# Antibody Fv variants against a staphylococcal GRAM domain-containing protein

The target was a GRAM domain-containing protein from Staphylococcus, possibly a single domain of it. Its site combined lysine-rich strands with adjoining loops, both bearing aromatic side chains.

Target sequence: MEITTNCSLKTFIYRRVSVPGSLTLTNHHLTFASFSLTNSPLNIQIPLEDIKKVKLKKGIFIKSLGIFYNNDWYVFKYFQDDNYNKIYNHLNQKQK

Starting Fv: VH: QVQLVQSGAEVKKPGASVKVSCKASGYTLTDLAIHWVRQAPGQGLEWVGWIAFVNGDTFYAQKFRGRVTMTRDTSISTAYMELSRLRSDDTAVYYCARRRSIVISGALAYWGRGTLVTVSS VL: QAVLTQPPSVSGAPGQRVTISCTGSSSLFEDDDGLHWYQQLPGTAPKLLIYGGDIRRSGVPDRFSGSKSGTSASLAITGLQAEDEADYYCQSVDESSDDEVFGGGTQLTVL

Folding the sequences together gives this model.
Amino acid sequence: MEITTNCSLKTFIYRRVSVPGSLTLTNHHLTFASFSLTNSPLNIQIPLEDIKKVKLKKGIFIKSLGIFYNNDWYVFKYFQDDNYNKIYNHLNQKQK
Amino acid sequence: QVQLVQSGAEVKKPGASVKVSCKASGYTLTDLAIHWVRQAPGQGLEWVGWIAFVNGDTFYAQKFRGRVTMTRDTSISTAYMELSRLRSDDTAVYYCARRRSIVISGALAYWGRGTLVTVSS
Amino acid sequence: QAVLTQPPSVSGAPGQRVTISCTGSSSLFEDDDGLHWYQQLPGTAPKLLIYGGDIRRSGVPDRFSGSKSGTSASLAITGLQAEDEADYYCQSVDESSDDEVFGGGTQLTVL
Repeated sequence: MEITTNCSLKTFIYRRVSVPGSLTLTNHHLTFASFSLTNSPLNIQIPLEDIKKVKLKKGIFIKSLGIFYNNDWYVFKYFQDDNYNKIYNHLNQKQK
Repeated sequence: QVQLVQSGAEVKKPGASVKVSCKASGYTLTDLAIHWVRQAPGQGLEWVGWIAFVNGDTFYAQKFRGRVTMTRDTSISTAYMELSRLRSDDTAVYYCARRRSIVISGALAYWGRGTLVTVSS
Repeated sequence: QAVLTQPPSVSGAPGQRVTISCTGSSSLFEDDDGLHWYQQLPGTAPKLLIYGGDIRRSGVPDRFSGSKSGTSASLAITGLQAEDEADYYCQSVDESSDDEVFGGGTQLTVL
């Protein structure tokens, strides 16, 4: 299984910045790969077993998917397709 | 473990300047900003601004623009806040603080103990 | 400048539930995960308590919880204990100016 959506990762480096990239769900991992920052710590592979919480918020114009991993929220925004729903549904069904 | 160690208390006269330091220890600072927050006696927290450790970029609250200058020395992992043309209402504890990680929602997870600056004639 | 408004004080007896409100303009509440709560014990630096609206920092007891709706947020403390007597601040970023904004603070007294 592989589901990919283009989006942006919200960051707070020194100011609020959203970094564009792709978010991919596989059988064992959720992976974010930035389009332009090939050696950044923002490129992350999250083992699904280590995801503690998943949150989907649907604002009027913006949907955000939150992934709680390693005591941090990773917030993905500006989804370019509806595949974020499929990712959320898989992750949410695996939550205890 | 992360520690933010601040310089000692200062007593200044109106019209003078003060420079407060904040040294990070416990791990290497990289891409995270140092924030400065002050608290006058018996009052609430007031954000002063931040400095990006990686490149020296700054952002100041509007109230302090023109009077505050933030700098850093990466070789000793130290950030500085200088406030000029001091007034008696600048008497406060000045805290430095920083975020936990580059992806968290802006929360200030680590705080120094504060530096008391007293401005009196 | 945008303002986060908190009640100046709240009180409760041991074992009771108290809430502390935090309200402001829409520019302070655009991100659901951008509101944070701090505890400040007398004579000490603030300590991060709740971040992202509702996430407890590691080591914070379950009796502390946060919520957010519209332009309002709330910190709830259940099973109130004497050690909870402190000042509490909410904090957000004003989307219109990029300023970090703290609420005015709430003094919690445990009777």

Structures and changes in binding were all predicted computationally, and none was measured in the laboratory. Numbering runs sequentially along each chain, without an antibody scheme. Binder residues are marked heavy-chain or light-chain, and unmarked residues are the target's. Each mutant was built on, and compared with, the current lead, initially the starting Fv.

## CDR-H3 and the adjoining light chain

The first mutant combined heavy-chain G106I, at a CDR-H3 glycine that grazed F12, with light-chain Y51T, at a framework tyrosine hydrogen-bonded to the N71 backbone. The pair seemed to leave predicted affinity about where it was. The isoleucine still only grazed F12 and the hydrogen bond disappeared, a loss perhaps offset by new packing of heavy-chain I104 against Y74.

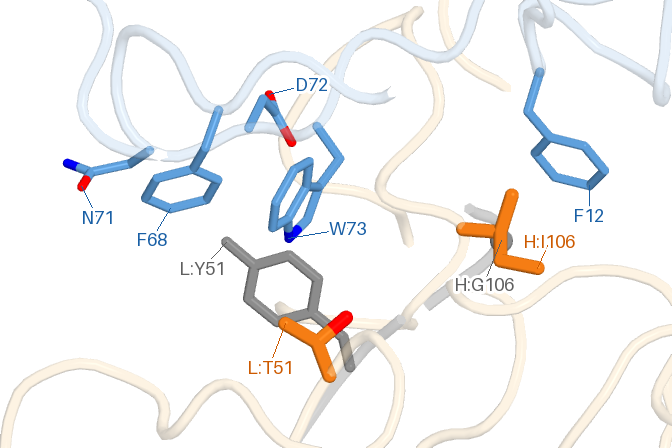
Light-chain Y51T and heavy-chain G106I near F12 and N71, with old side chains gray, new ones orange and target residues blue. These views use one predicted model apiece and draw its polar contacts as dashes; the discussion ignores those that don't recur across predictions.

Heavy-chain S101K replaced a serine hydrogen-bonded to D72, while heavy-chain G106L replaced the glycine beside F12. This mutant's predicted binding was diminished, and it could not be placed reliably on the target. Since the similarly sized isoleucine had been tolerated at heavy-chain 106, replacing the small serine was the likelier cause.

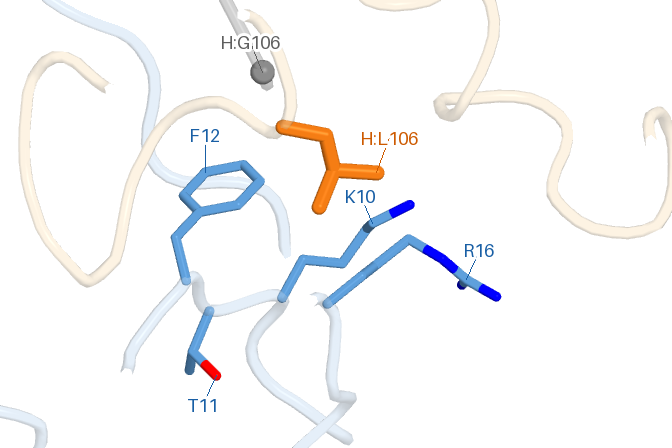
Heavy-chain G106L beside K10, F12 and R16.

Heavy-chain S105Y altered a CDR-H3 serine with no persistent target contact. The variant was much like the current lead in modelled binding. The tyrosine found no steady partner either, and a salt bridge from light-chain D33 to K10 lapsed without evident cost.

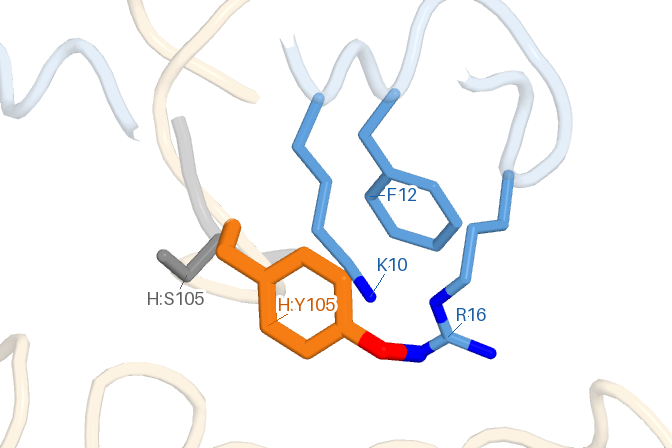
Heavy-chain S105Y with K10, F12 and R16.

Light-chain D31K reversed the charge of a CDR-L1 aspartate that formed salt bridges with K10, R16 and K77. Predicted recognition was poorer than in the current lead. No dependable complex emerged, plausibly because this basic cluster repelled the lysine.

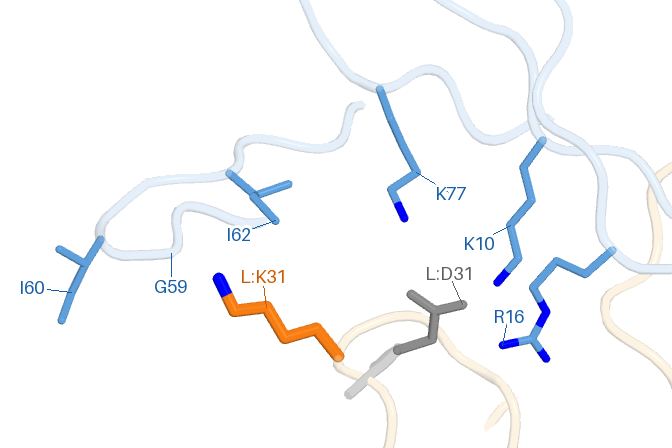
Light-chain D31K among K10, R16 and K77.

## The strand surface around W73 and Y74

Heavy-chain V103N changed a CDR-H3 valine resting on D72 and Y74, and light-chain I55W a CDR-L2 isoleucine lying against F68 and W73. Their joint outcome was no real change in computed binding. The asparagine kept only Y74, while the tryptophan covered K55, G66 and W73. Heavy-chain L32 reached I13 and light-chain D33 traded K10 for K57 and S64, so gains and losses may have balanced.

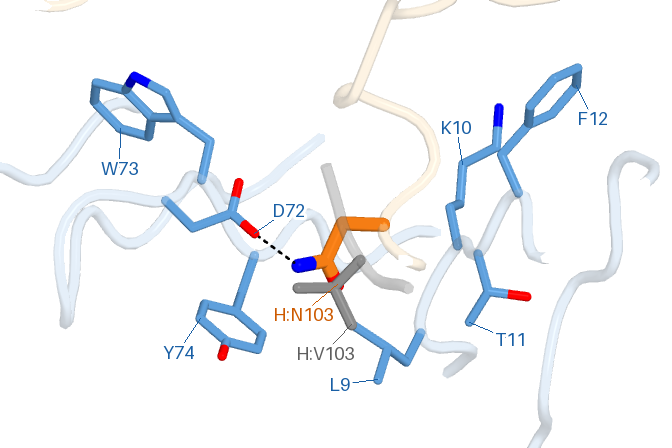
Heavy-chain V103N beside D72, W73 and Y74.

Light-chain I55W, at that same isoleucine, was next paired with light-chain E95L, at a CDR-L3 glutamate salt-bridged to R16. Predicted affinity stood about level with that of the current lead. The tryptophan met K53, F68 and W73, the leucine lay against R16, and heavy-chain A33 gained a backbone hydrogen bond with I13. These contacts possibly compensated for the lost bridges to R16 and from light-chain D33 to K10.

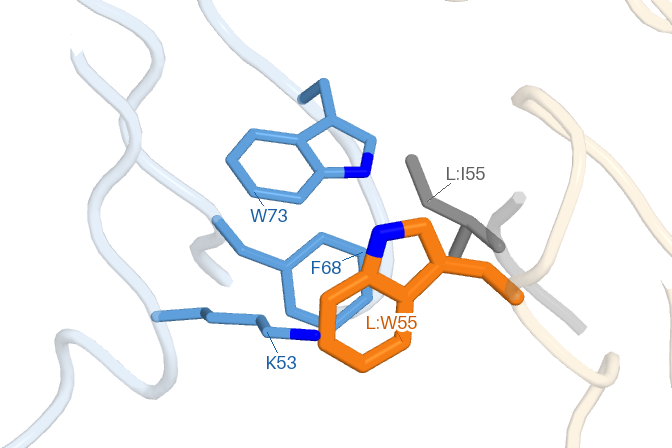
Light-chain I55W with K53, F68 and W73.

Heavy-chain D31R, at a CDR-H1 aspartate that brushed I13 and Y14, accompanied heavy-chain V103L, at the valine on D72 and Y74. Together they appeared to leave predicted affinity higher, and this mutant became the current lead. Both residues kept their predecessors' partners, and light-chain D33 lost its bridge to K10, so the contacts did not explain the gain.

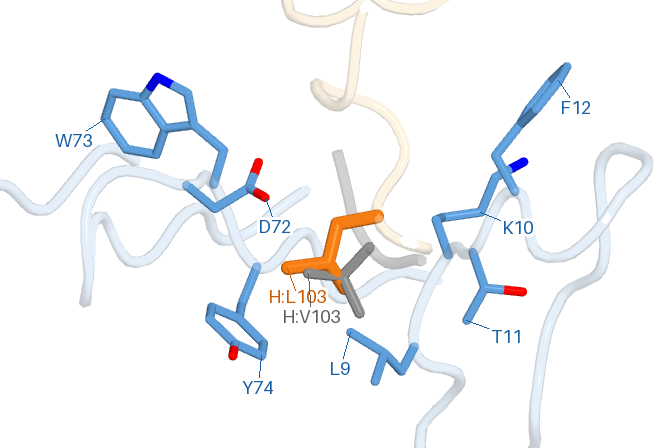
Heavy-chain V103L near D72 and Y74.

Heavy-chain L103H changed the leucine on D72 and Y74, while light-chain D33I removed a CDR-L1 aspartate that now bridged to K55 and touched W73 and V75. Predicted binding was enhanced, and both changes were carried forward. Each residue retained its packing partners, although the K55 bridge was lost. Histidine may suit an acidic and aromatic neighbourhood, and isoleucine a nonpolar patch, but their effects were not separated.

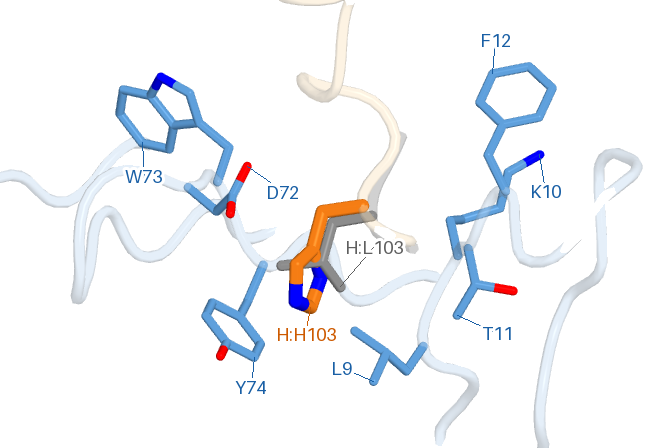
Heavy-chain L103H with D72, W73 and Y74.

Heavy-chain A52E, at a CDR-H2 alanine against Y14, was combined with light-chain I33V, at the isoleucine on W73 and V75. This variant was essentially no different from the current lead in predicted binding. The glutamate still met Y14, whereas the valine lost V75 and heavy-chain A33 left Y14, suggesting some latitude in this packing.

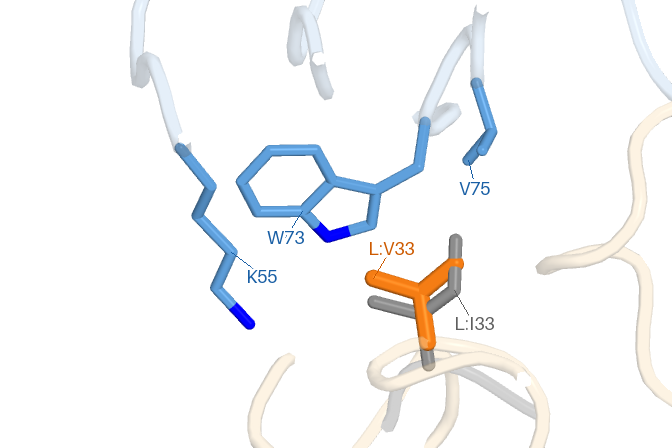
Light-chain I33V near K55, W73 and V75.

## CDR-H1 and the flanks of CDR-H3

Heavy-chain G106K replaced the glycine, now in marginal contact with D72, and light-chain Y51N the tyrosine bonded to the N71 backbone. Modelled recognition was far poorer than in the current lead, and no reliable binding geometry was obtained. Isoleucine and threonine had been tolerated at these positions in the starting Fv, so the lysine's charge was one suspect, alongside the asparagine and the altered background.

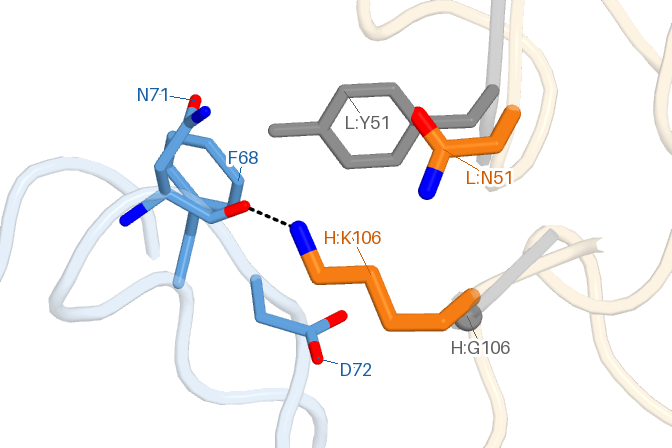
Heavy-chain G106K and light-chain Y51N with F68, N71 and D72.

Heavy-chain R31K exchanged an arginine that by now rested on P41. The outcome was no real change in predicted binding. The lysine made no lasting contact, which suggested that touching P41 contributed little.

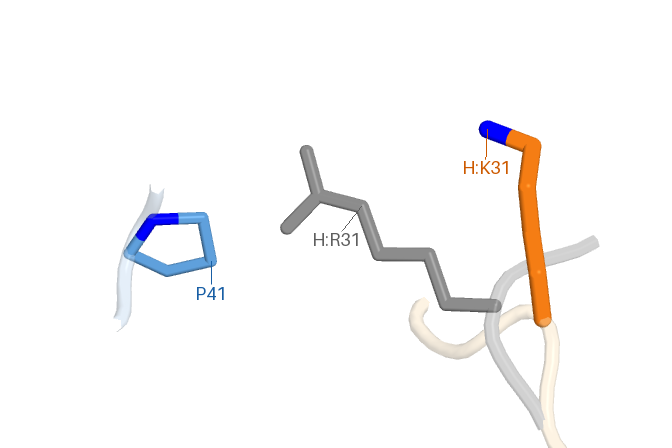
Heavy-chain R31K beside P41.

Heavy-chain L32W enlarged a CDR-H1 leucine that skimmed F12 and I13. It came with heavy-chain S105Y, whose serine now hydrogen-bonded to D72 and the W73 backbone and lay against W73. Computed affinity stood below that of the current lead. The tryptophan only skimmed I13, and the tyrosine exchanged the serine's contacts for V75. Despite new contacts elsewhere, heavy-chain A33, I102 and I104 lost packing. The same tyrosine had been neutral when the serine was unengaged, so the lost hydrogen bonds may have mattered, although the tryptophan could also have been responsible.

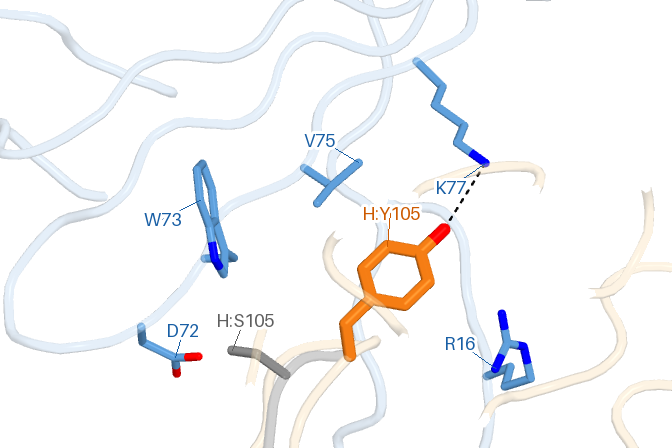
Heavy-chain S105Y with D72, W73 and V75.

Heavy-chain R99E and S105D put acids in place of the CDR-H3 arginine on F12 and the serine bonded to D72 and W73. They seemed to leave predicted affinity far lower. The Fv shifted, with the glutamate scarcely reaching F12, the aspartate meeting F12 and bridging to R16, and heavy-chain A33, W50 and A52 losing their packing against Y14. Repulsion from D72 may have displaced the more acidic loop.

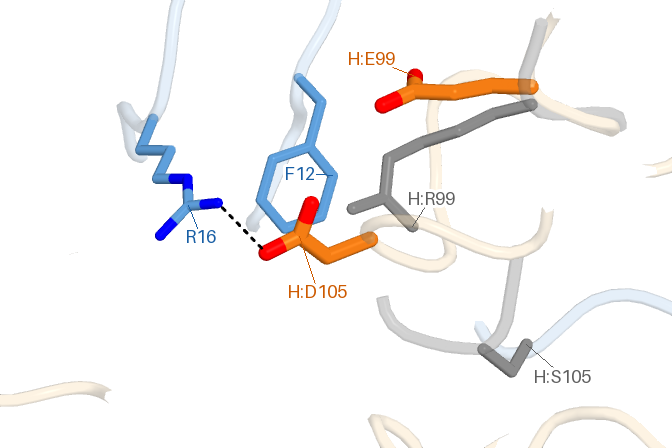
Heavy-chain S105D and R99E near F12 and R16, with the earlier binder superposed on the new pose.

## The light-chain loops and the F12–R16 segment

Light-chain I33E introduced an acid where isoleucine touched W73 and V75. Predicted binding was enhanced, and the mutant became the current lead. The glutamate kept both contacts while packing against K55 and forming a salt bridge with it. Light-chain E30 also exchanged a backbone hydrogen bond to K57 for a bridge to K77. Glutamate probably combined aspartate's charge pairing with a longer stem for packing.

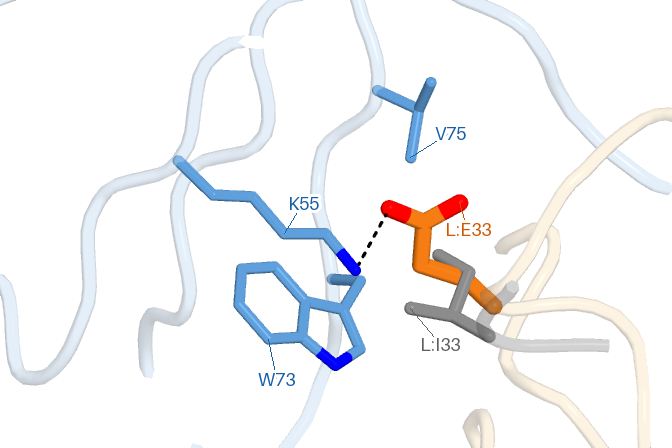
Light-chain I33E with K55, W73 and V75.

Heavy-chain W50M removed a CDR-H2 tryptophan that lay against Y14 and R15 and hydrogen-bonded to the Y14 backbone, while light-chain I55Y replaced the isoleucine on F68. This variant was predicted to be a far weaker binder than the current lead, and its placement was uncertain. Light-chain 55 had earlier accepted tryptophan, so the likelier cause was the methionine, which lacks the indole's flat surface and hydrogen-bond donor.

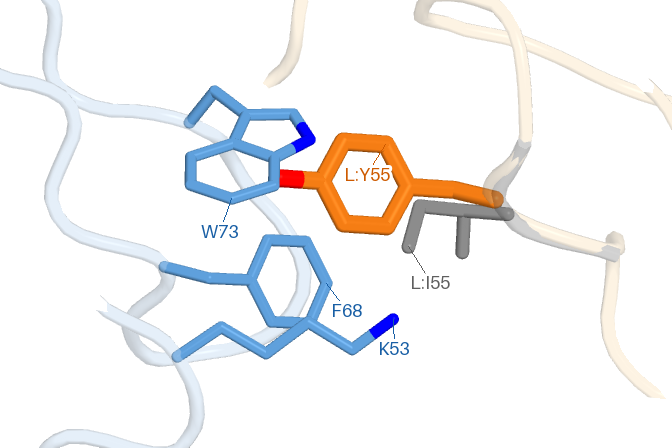
Light-chain I55Y near K53, F68 and W73, with the variant superposed on the earlier design's pose.

Heavy-chain R99V changed the arginine on F12, and light-chain V93W a CDR-L3 valine that touched F12 and bonded to R16 through its backbone. Predicted recognition was far poorer than in the current lead. The new valine still met F12, but the tryptophan only leaned on R16. Heavy-chain S105 lost its hold on D72 and W73, although heavy-chain I104 and light-chain I55 gained contact with W73. Either the missing arginine or the added bulk could have rearranged CDR-H3.

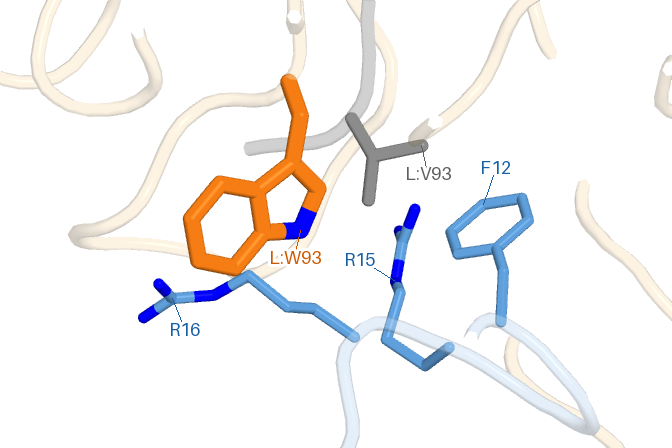
Light-chain V93W with F12, R15 and R16.

## The whole interface

The best design carried heavy-chain D31R and V103H and light-chain D33E, and ranked far above the starting Fv in predicted binding.

Final Fv: VH: QVQLVQSGAEVKKPGASVKVSCKASGYTLTRLAIHWVRQAPGQGLEWVGWIAFVNGDTFYAQKFRGRVTMTRDTSISTAYMELSRLRSDDTAVYYCARRRSIHISGALAYWGRGTLVTVSS VL: QAVLTQPPSVSGAPGQRVTISCTGSSSLFEDDEGLHWYQQLPGTAPKLLIYGGDIRRSGVPDRFSGSKSGTSASLAITGLQAEDEADYYCQSVDESSDDEVFGGGTQLTVL

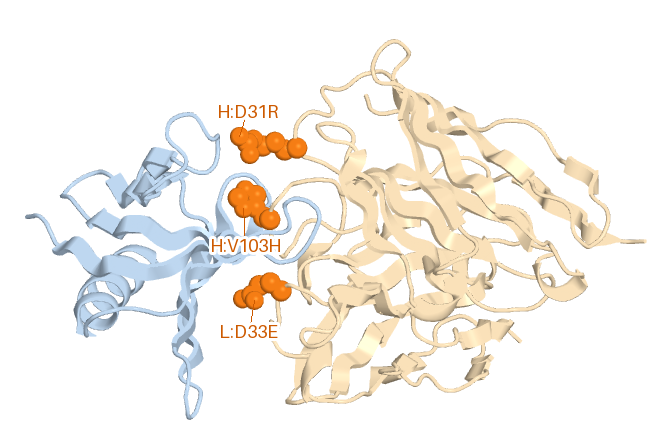
The final complex, with the target pale blue, the binder pale orange and side chains that differ from the start as orange spheres.

The predictions favored acidic light-chain residues facing the target's basic ones, notably aspartate at light-chain 31 for K10, R16 and K77, and glutamate at light-chain 33 for K55 and the W73–V75 patch. Around D72 and Y74, they favored a design with small hydrogen-bonding serines at heavy-chain 101 and 105 and histidine at heavy-chain 103. The F12–R16 loop was best accommodated with tryptophan at heavy-chain 50, arginine at heavy-chain 99 and a compact valine at light-chain 93. Heavy-chain R100 and I102 also bonded to the target but were never varied.

The predictions disfavored lysine at light-chain 31. Less certainly, because the changes came in pairs, they also disfavored acids at heavy-chain 99 and 105, lysine at heavy-chain 101 or 106, loss of the heavy-chain W50 ring, and bulky aromatics at light-chain 93 or in place of a hydrogen-bonded heavy-chain S105.